Designing a nanobody against an SCP2 sterol-binding domain

The starting design is a nanobody that sits against a largely helical, nonpolar face of its target, an SCP2 sterol-binding domain-containing protein from a Candidatus Dormibacteraeota bacterium. All structures and binding outcomes here come from computation, not from experiment.

Target: MSVTPDQLFLEELPKLFQADKAGNTNATIQFDLSGDEGGQYNVRIADGQATPSRGAADSPDLTLRAEANDAVRIFTGQMDPTAAFMTGKLKIQGNMGLALKLQSLFKRPS

Starting design: DVQLQESGGGLVQAGGSLRLSCAASGSSSNAHLMGWWRQAPGKEREFVARILGVFGIKLADSVKGRFTISIDSAENTLALQMNRLKPEDTAVYYCFAYYDSLYWGQGTQVTVSS

Predicted structure:
């Protein structure tokens, strides 16, 4: 069985956080997953910590949308995120400069 | 409708450097996927580099260690810094960006003399 969305966003993603690179970053990333195993998750980055939660954030700085199984494949390196984005399987909302800064705060599996 | 404009191409000797820029106009939102492809005479287009939001940067193996891709948030421009250029880097370089579909610039010529 592959990693579940709960395992990925609540357990594994926080382990990839690089606190030593966070500085005074304050941002919230929203994940909206569709499909049978879907749901909403958010990760708040503040005070050198990445805190995951279930549910929708009030005013996320970035929102990523995908079908739940696709999201798991993307974030575990099983699906190429560029191809997913260009075929509509992955959607990203928010400022690209911010998105690139937030990327550096997490160790990447791909 | 989105329009992309490349600049910074030119003639340079092998070992030299060039910096390409790409400016986007006509969009109310930022693209999360932007990058560069190139096409040498008589060859198919070849991937060079891209940025995809939180998934970061990817470079073609042939340019790793020599080229750097970046975004200037203040000017909303995409850049490609090309160092230690080789004659085989000679090509027309095309900027691309994905908003609701894939957009391409007109291209800028880079010529690297031996």
């Amino acid at each position: 069985m592959s990693v579940t969305p709960d395992q990925l966003f609540l357990e594994e993603l926080p382990k990839l956080f690089q606190a030593d690179k966070a500085g005074n970053t304050n941002a919230t990333i929203q994940f909206d997953l569709s499909g049978d195993e879907g749901g909403q998750y958010n990760v708040r980055i503040a005070d050198g910590q990445a805190t995951p939660s279930r549910g929708a954030a009030d005013s996320p700085d970035l929102t990523l949308r995908a079908e739940a199984n696709d999201a798991v494949r993307i974030f575990t390196g099983q699906m190429d995120p560029t191809a997913a984005f260009m075929t509509g399987k992955l959607k990203i909302q928010g400022n690209m400069g911010l998105a690139l800064k937030l990327q550096s705060l997490f160790k990447r599996p791909s | 409708d989105v329009q992309l404009q490349e600049s910074g191409g030119g003639l340079v000797q092998a070992g030299g450097s060039l910096r390409l820029s790409c400016a986007a106009s006509g969009s109310s939102s930022n693209a999360h996927l932007m990058g560069w492809w190139r096409q040498a005479p008589g060859k198919e287009r070849e991937f060079v580099a891209r940025i995809l939001g939180v998934f970061g940067i990817k470079l073609a193996d042939s340019v790793k260690g020599r080229f750097t891709i970046s975004i200037d948030s203040a000017e909303n421009t995409l850049a490609l810094q090309m160092n230690r250029l080789k004659p085989e880097d000679t090509a027309v370089y095309y900027c691309f960006a994905y908003y609701d579909s894939l957009y391409w610039g007109q291209g800028t010529q880079v010529t690297v003399s031996s």

Numbering runs sequentially along each chain, without an antibody scheme. The binder's CDR2 loop sets Phe55 among the target's Leu64, Ile74, Phe75, Pro81 and Leu90, while its Arg50 hydrogen-bonds to the target's Thr82. Leu33 in CDR1 and Tyr98 in CDR3 cover the target's Phe85 and Met86, and the binder's His32 hydrogen-bonds to the backbone of the target's Gly94. This is our first working design, and edits always refer to binder residues.

We begin with Val54 to Ser and Tyr98 to Thr, which make the design less likely to bind, by the model. Val54 rests on the target's Ala99, and Tyr98 on its Phe85 and Met86. The variant cannot be placed reliably, perhaps because small polar side chains cover these greasy spots poorly.

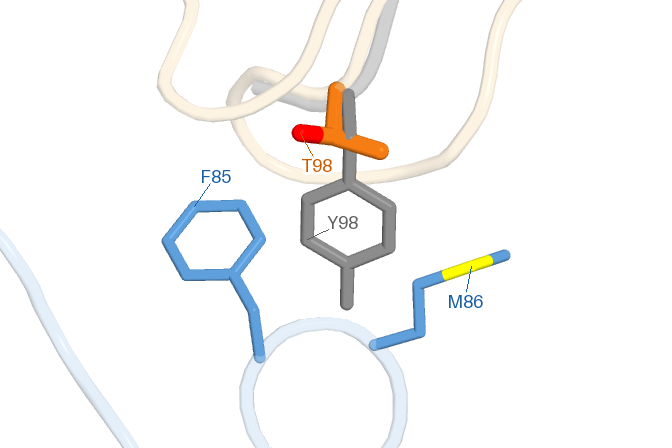
Tyr98 to Thr overlaid on the earlier pose near the target's Phe85 and Met86, with the old side chain gray, the new one orange and target residues blue. Here and below, any dashes link polar atoms that lie close in one sampled model; the discussion ignores those that don't recur across predictions.

Gly53 to Met with Val54 to Glu is predicted to destabilize the complex. These CDR2 positions face the target's helix around Ala99. No dependable pose emerges; added bulk or a charge against nonpolar surface could be responsible.

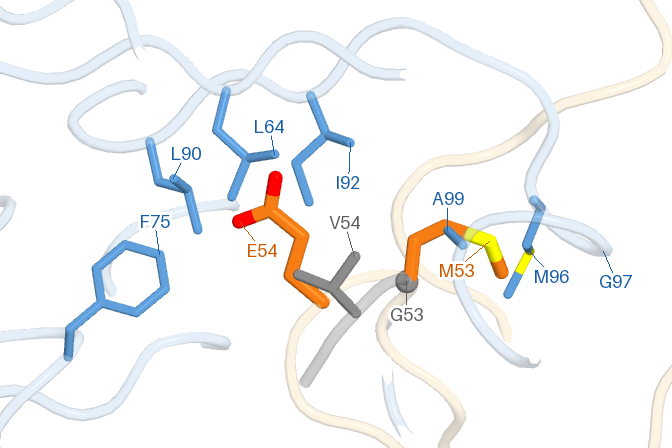
Gly53 to Met and Val54 to Glu overlaid on the earlier pose, near the target's Ile92, Met96 and Ala99.

With Ile57 to Pro and Tyr98 to Phe, the model finds binding more likely. Phe98 keeps the contacts with the target's Phe85 and Met86, so the hydroxyl seems dispensable. Position 57 in CDR2 only grazes the target, at Arg108 before and Gln103 after, though proline may stiffen the loop. Either edit could explain the gain, and both enter the working design.

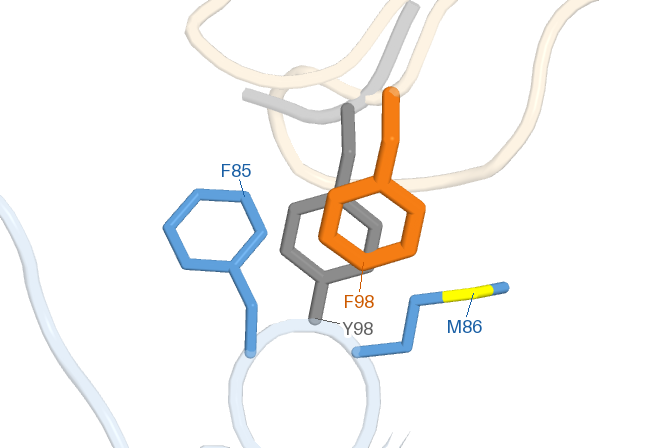
Tyr98 to Phe beside the target's Phe85 and Met86.

Leu33 to Asn with Gly56 to Arg is predicted to destabilize the complex greatly, and the pose becomes uncertain. Leu33 lies on the target's Thr82, Phe85 and Met86, a poor setting for an amide. Gly56 in CDR2 skirts the target's Arg108, which might repel another arginine.

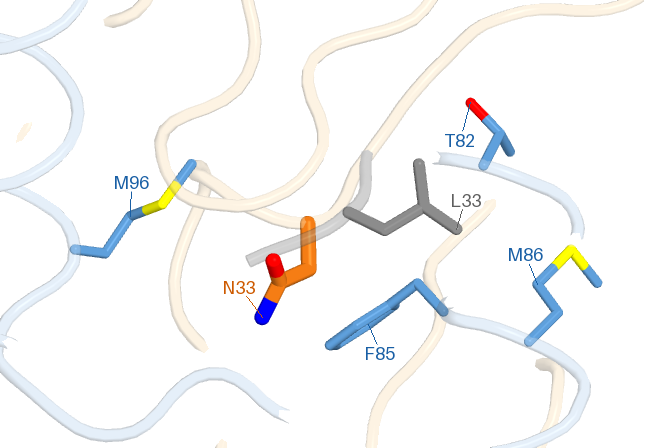
Leu33 to Asn overlaid on the earlier pose, near the target's Thr82, Phe85 and Met86.

Gly53 to Ala leaves the predicted chance of binding about the same. Glycine only brushes the target's helix, whereas the new methyl rests on its Met96, and the binder's Val54 gains a backbone hydrogen bond to the target's Ala99. There seems to be room for alanine, but the working design stays as it is.

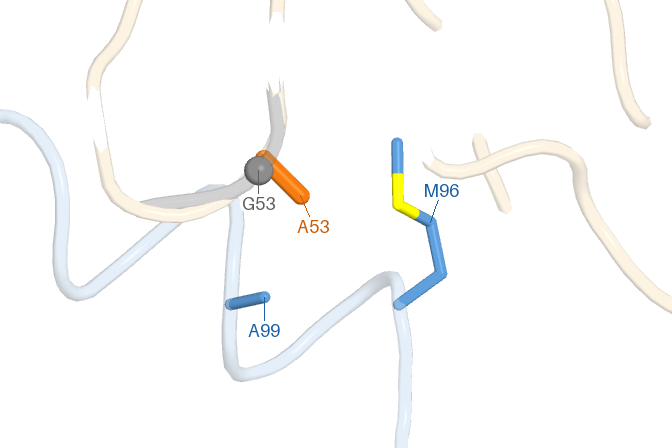
Gly53 to Ala beside the target's Met96 and Ala99.

The design with Leu33 to Ile and Arg50 to Lys is far less likely to bind, by the model, and has no trustworthy placement. Isoleucine branches nearer the backbone and may fit the target's Phe85 and Met86 less well, while the shorter lysine may miss the hydrogen bond to its Thr82.

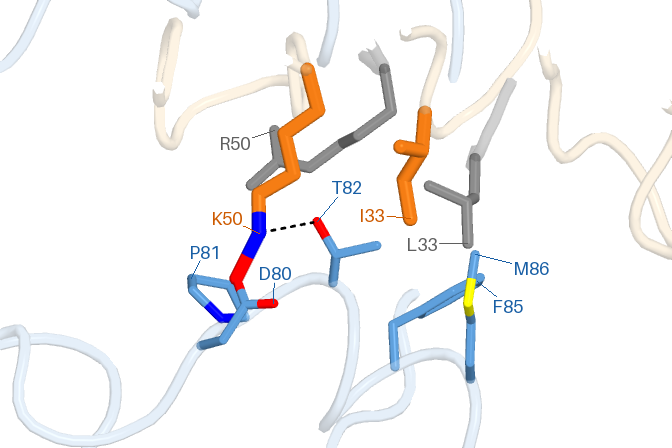
Leu33 to Ile and Arg50 to Lys near the target's Asp80, Thr82, Phe85 and Met86.

Combining Leu33 to Met with Gly53 to Arg is predicted to destabilize the complex severely. Methionine is nonpolar but more flexible than leucine, and arginine may crowd the target's helix at Met96, Ala99 and Leu100. Without a reliable pose, these remain guesses.

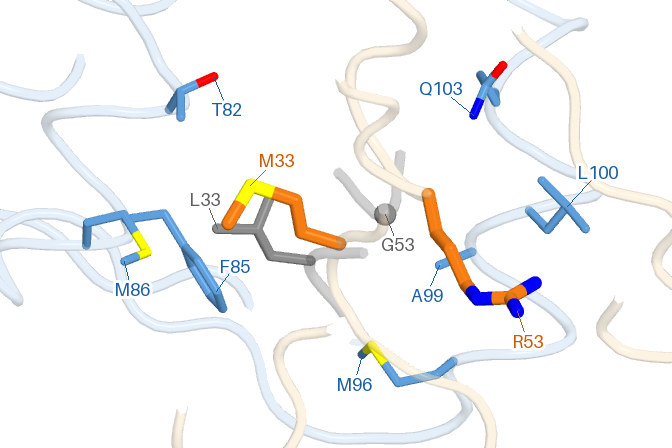
Leu33 to Met and Gly53 to Arg near the target's Phe85, Met86, Met96 and Leu100.

Leu33 to Ile returns with Phe55 to Tyr, and the model rates binding much less likely, settling on no clear pose. Tyrosine would bring a hydroxyl into the nonpolar pocket around the target's Phe75 and Leu90, although the edit at position 33 could equally be the cause.

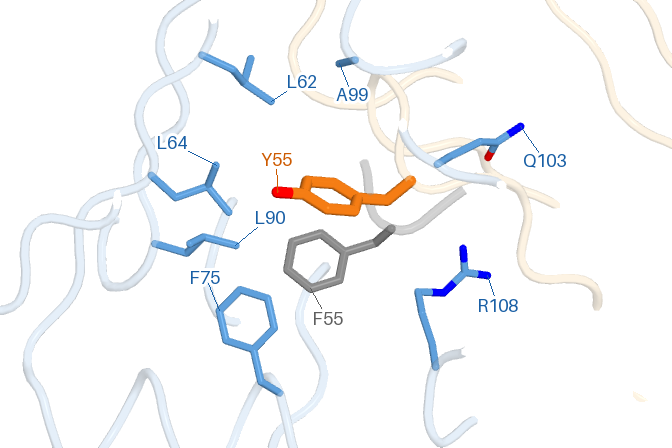
Phe55 to Tyr overlaid on the earlier pose, near the target's Leu64, Phe75 and Leu90.

For Leu33 to Trp with Phe98 to Ser, the prediction is a greatly destabilized complex of uncertain geometry. Both original side chains cover the target's Phe85 and Met86. Tryptophan may overfill one part of that patch while serine leaves another bare.

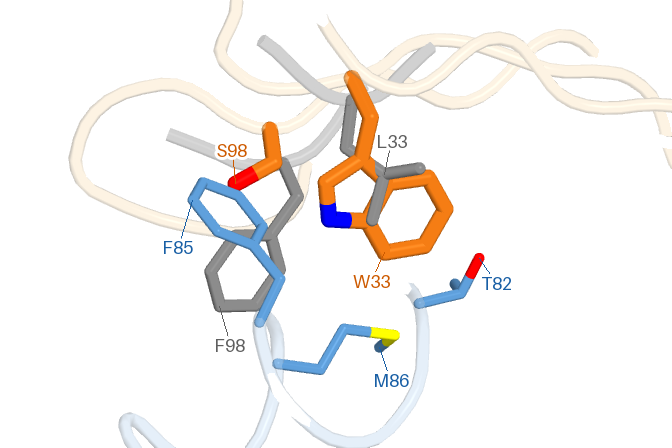
Leu33 to Trp and Phe98 to Ser overlaid on the earlier pose, near the target's Thr82, Phe85 and Met86.

Tyr99 to Asp is predicted to stabilize the complex, and this becomes the working design. Neither side chain at this CDR3 position keeps a lasting contact with the target. The binder's Leu52 newly reaches the target's Ile92, but the contacts do not clearly explain the gain.

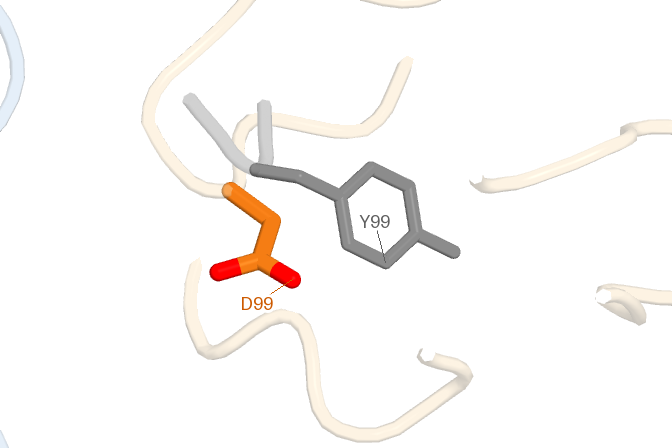
Tyr99 to Asp, with no target residue close enough to draw.

Next, Leu52 to Tyr and Val54 to Gln make binding far less likely, by the model, with no credible pose. Leu52 nestles against the target's Pro81, Phe85 and Ile92, and Val54 against its Ala99. Larger, more polar side chains probably suit these CDR2 positions poorly.

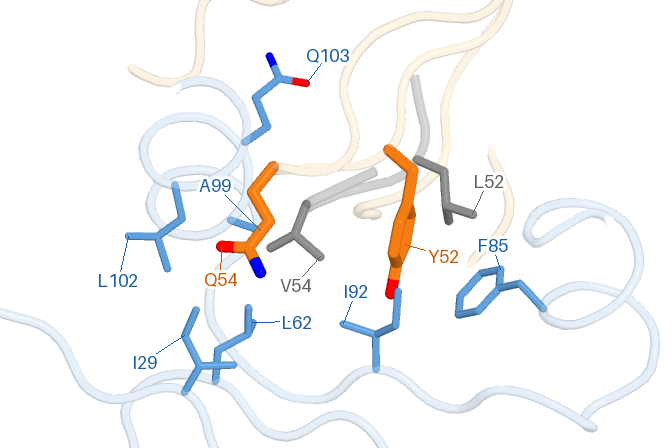
Leu52 to Tyr and Val54 to Gln overlaid on the earlier pose, near the target's Phe85, Ile92 and Ala99.

Gly53 to Ala, made on the current working design, has little predicted effect on the complex. The methyl now meets the target's Ala99 and Leu100, and the binder's Arg50 gains a salt bridge to the target's Asp80. Added contacts need not improve a prediction, and the edit is set aside.

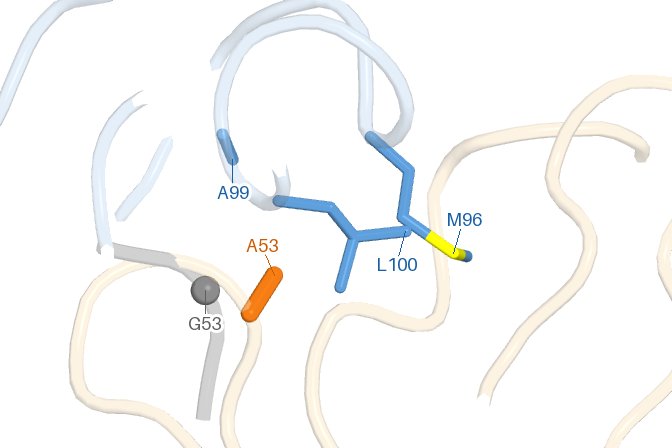
Gly53 to Ala beside the target's Met96, Ala99 and Leu100.

His32 to Tyr gives a design that is less likely to bind, by the model. Tyrosine keeps histidine's contacts with the target's Ile92, Gly94 and Met96 and adds its Phe85 and Ala99. The binder's Leu52 loses the target's Ile92, but the contacts offer no clear reason for the decline.

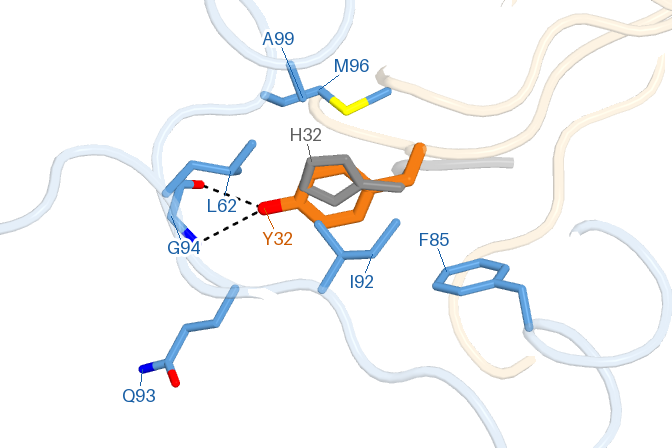
His32 to Tyr among the target's Phe85, Ile92, Gly94, Met96 and Ala99.

His32 to Val together with Phe55 to Ile is predicted to destabilize the complex sharply, leaving the pose unresolved. Valine's side chain cannot hydrogen-bond to the target's Gly94, and isoleucine may underfill the pocket around its Phe75.

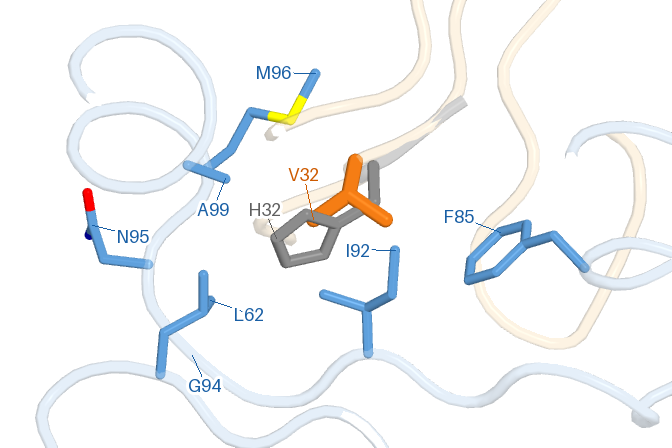
His32 to Val near the target's Ile92, Gly94 and Met96.

Pairing His32 to Tyr with Gly53 to Ala makes the design far more likely to bind, by the model. Tyr32 again spans the target's Phe85, Ile92, Met96 and Ala99 and hydrogen-bonds to its Gly94. Ala53 lies against the target's Met96, Ala99 and Leu100, and the binder's Arg50 forms the salt bridge to the target's Asp80. Neither edit helps alone on this same background, so the gain appears cooperative, perhaps because they fit the same helix together. Both join the working design.

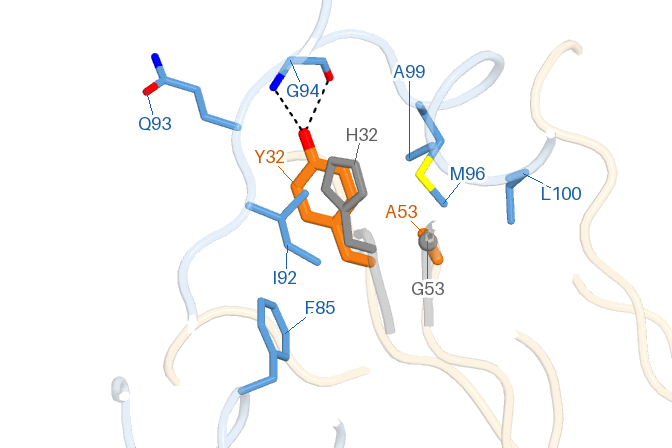
His32 to Tyr and Gly53 to Ala against the target's Phe85, Ile92, Met96, Ala99 and Leu100.

Tyr32 to Asn with Gly56 to Arg is predicted to destabilize the complex greatly. Asn32 loses the hydrogen bond to the target's Gly94 and the contact with its Ala99. Arg56 presses against the target's like-charged Arg108, and the binder's Arg50 loses its salt bridge. Either edit may be responsible, and neither is kept.

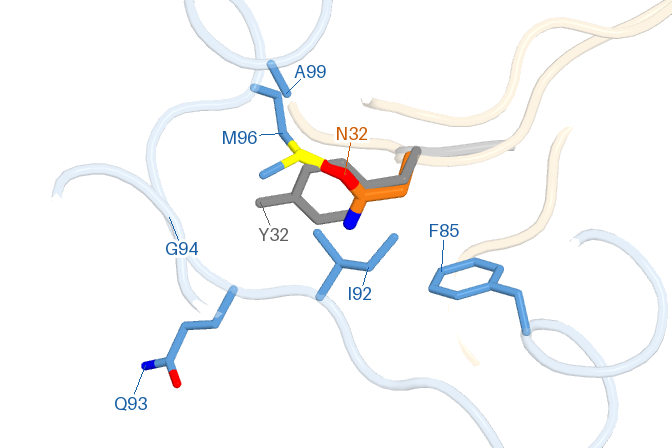
Tyr32 to Asn near the target's Phe85, Ile92, Gly94 and Met96.

The best design overall carries His32 to Tyr, Gly53 to Ala, Ile57 to Pro, Tyr98 to Phe and Tyr99 to Asp. By the model, it has a well-defined interface and is far more likely to bind than the starting design.

Final design: DVQLQESGGGLVQAGGSLRLSCAASGSSSNAYLMGWWRQAPGKEREFVARILAVFGPKLADSVKGRFTISIDSAENTLALQMNRLKPEDTAVYYCFAFDDSLYWGQGTQVTVSS

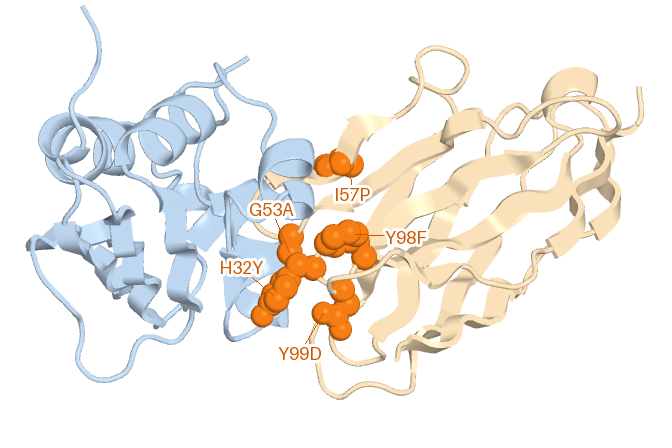
The final complex, with the target pale blue, the binder pale orange and side chains that differ from the start as orange spheres.

For this target, the predictions favor close nonpolar packing supported by polar anchors. The binder's Leu33 and Phe98 cover the target's Phe85 and Met86, and its Leu52, Val54 and Phe55 line the surface from the target's Ala99 to Phe75 and Pro81. Tyrosine at binder position 32, anchored to the target's Gly94, is favored when paired with a small alanine at 53. The binder's Arg50 supplies a long, positive side chain for the target's Asp80 and Thr82, while its Pro57 and Asp99 stay for less certain reasons. The predictions discourage replacing Leu33, adding bulk beyond alanine at 53, putting polar groups at 52, 54 or 55, shrinking the ring at 98, and placing arginine at 56. Those warnings all come from paired edits, so no single substitution can be blamed with certainty.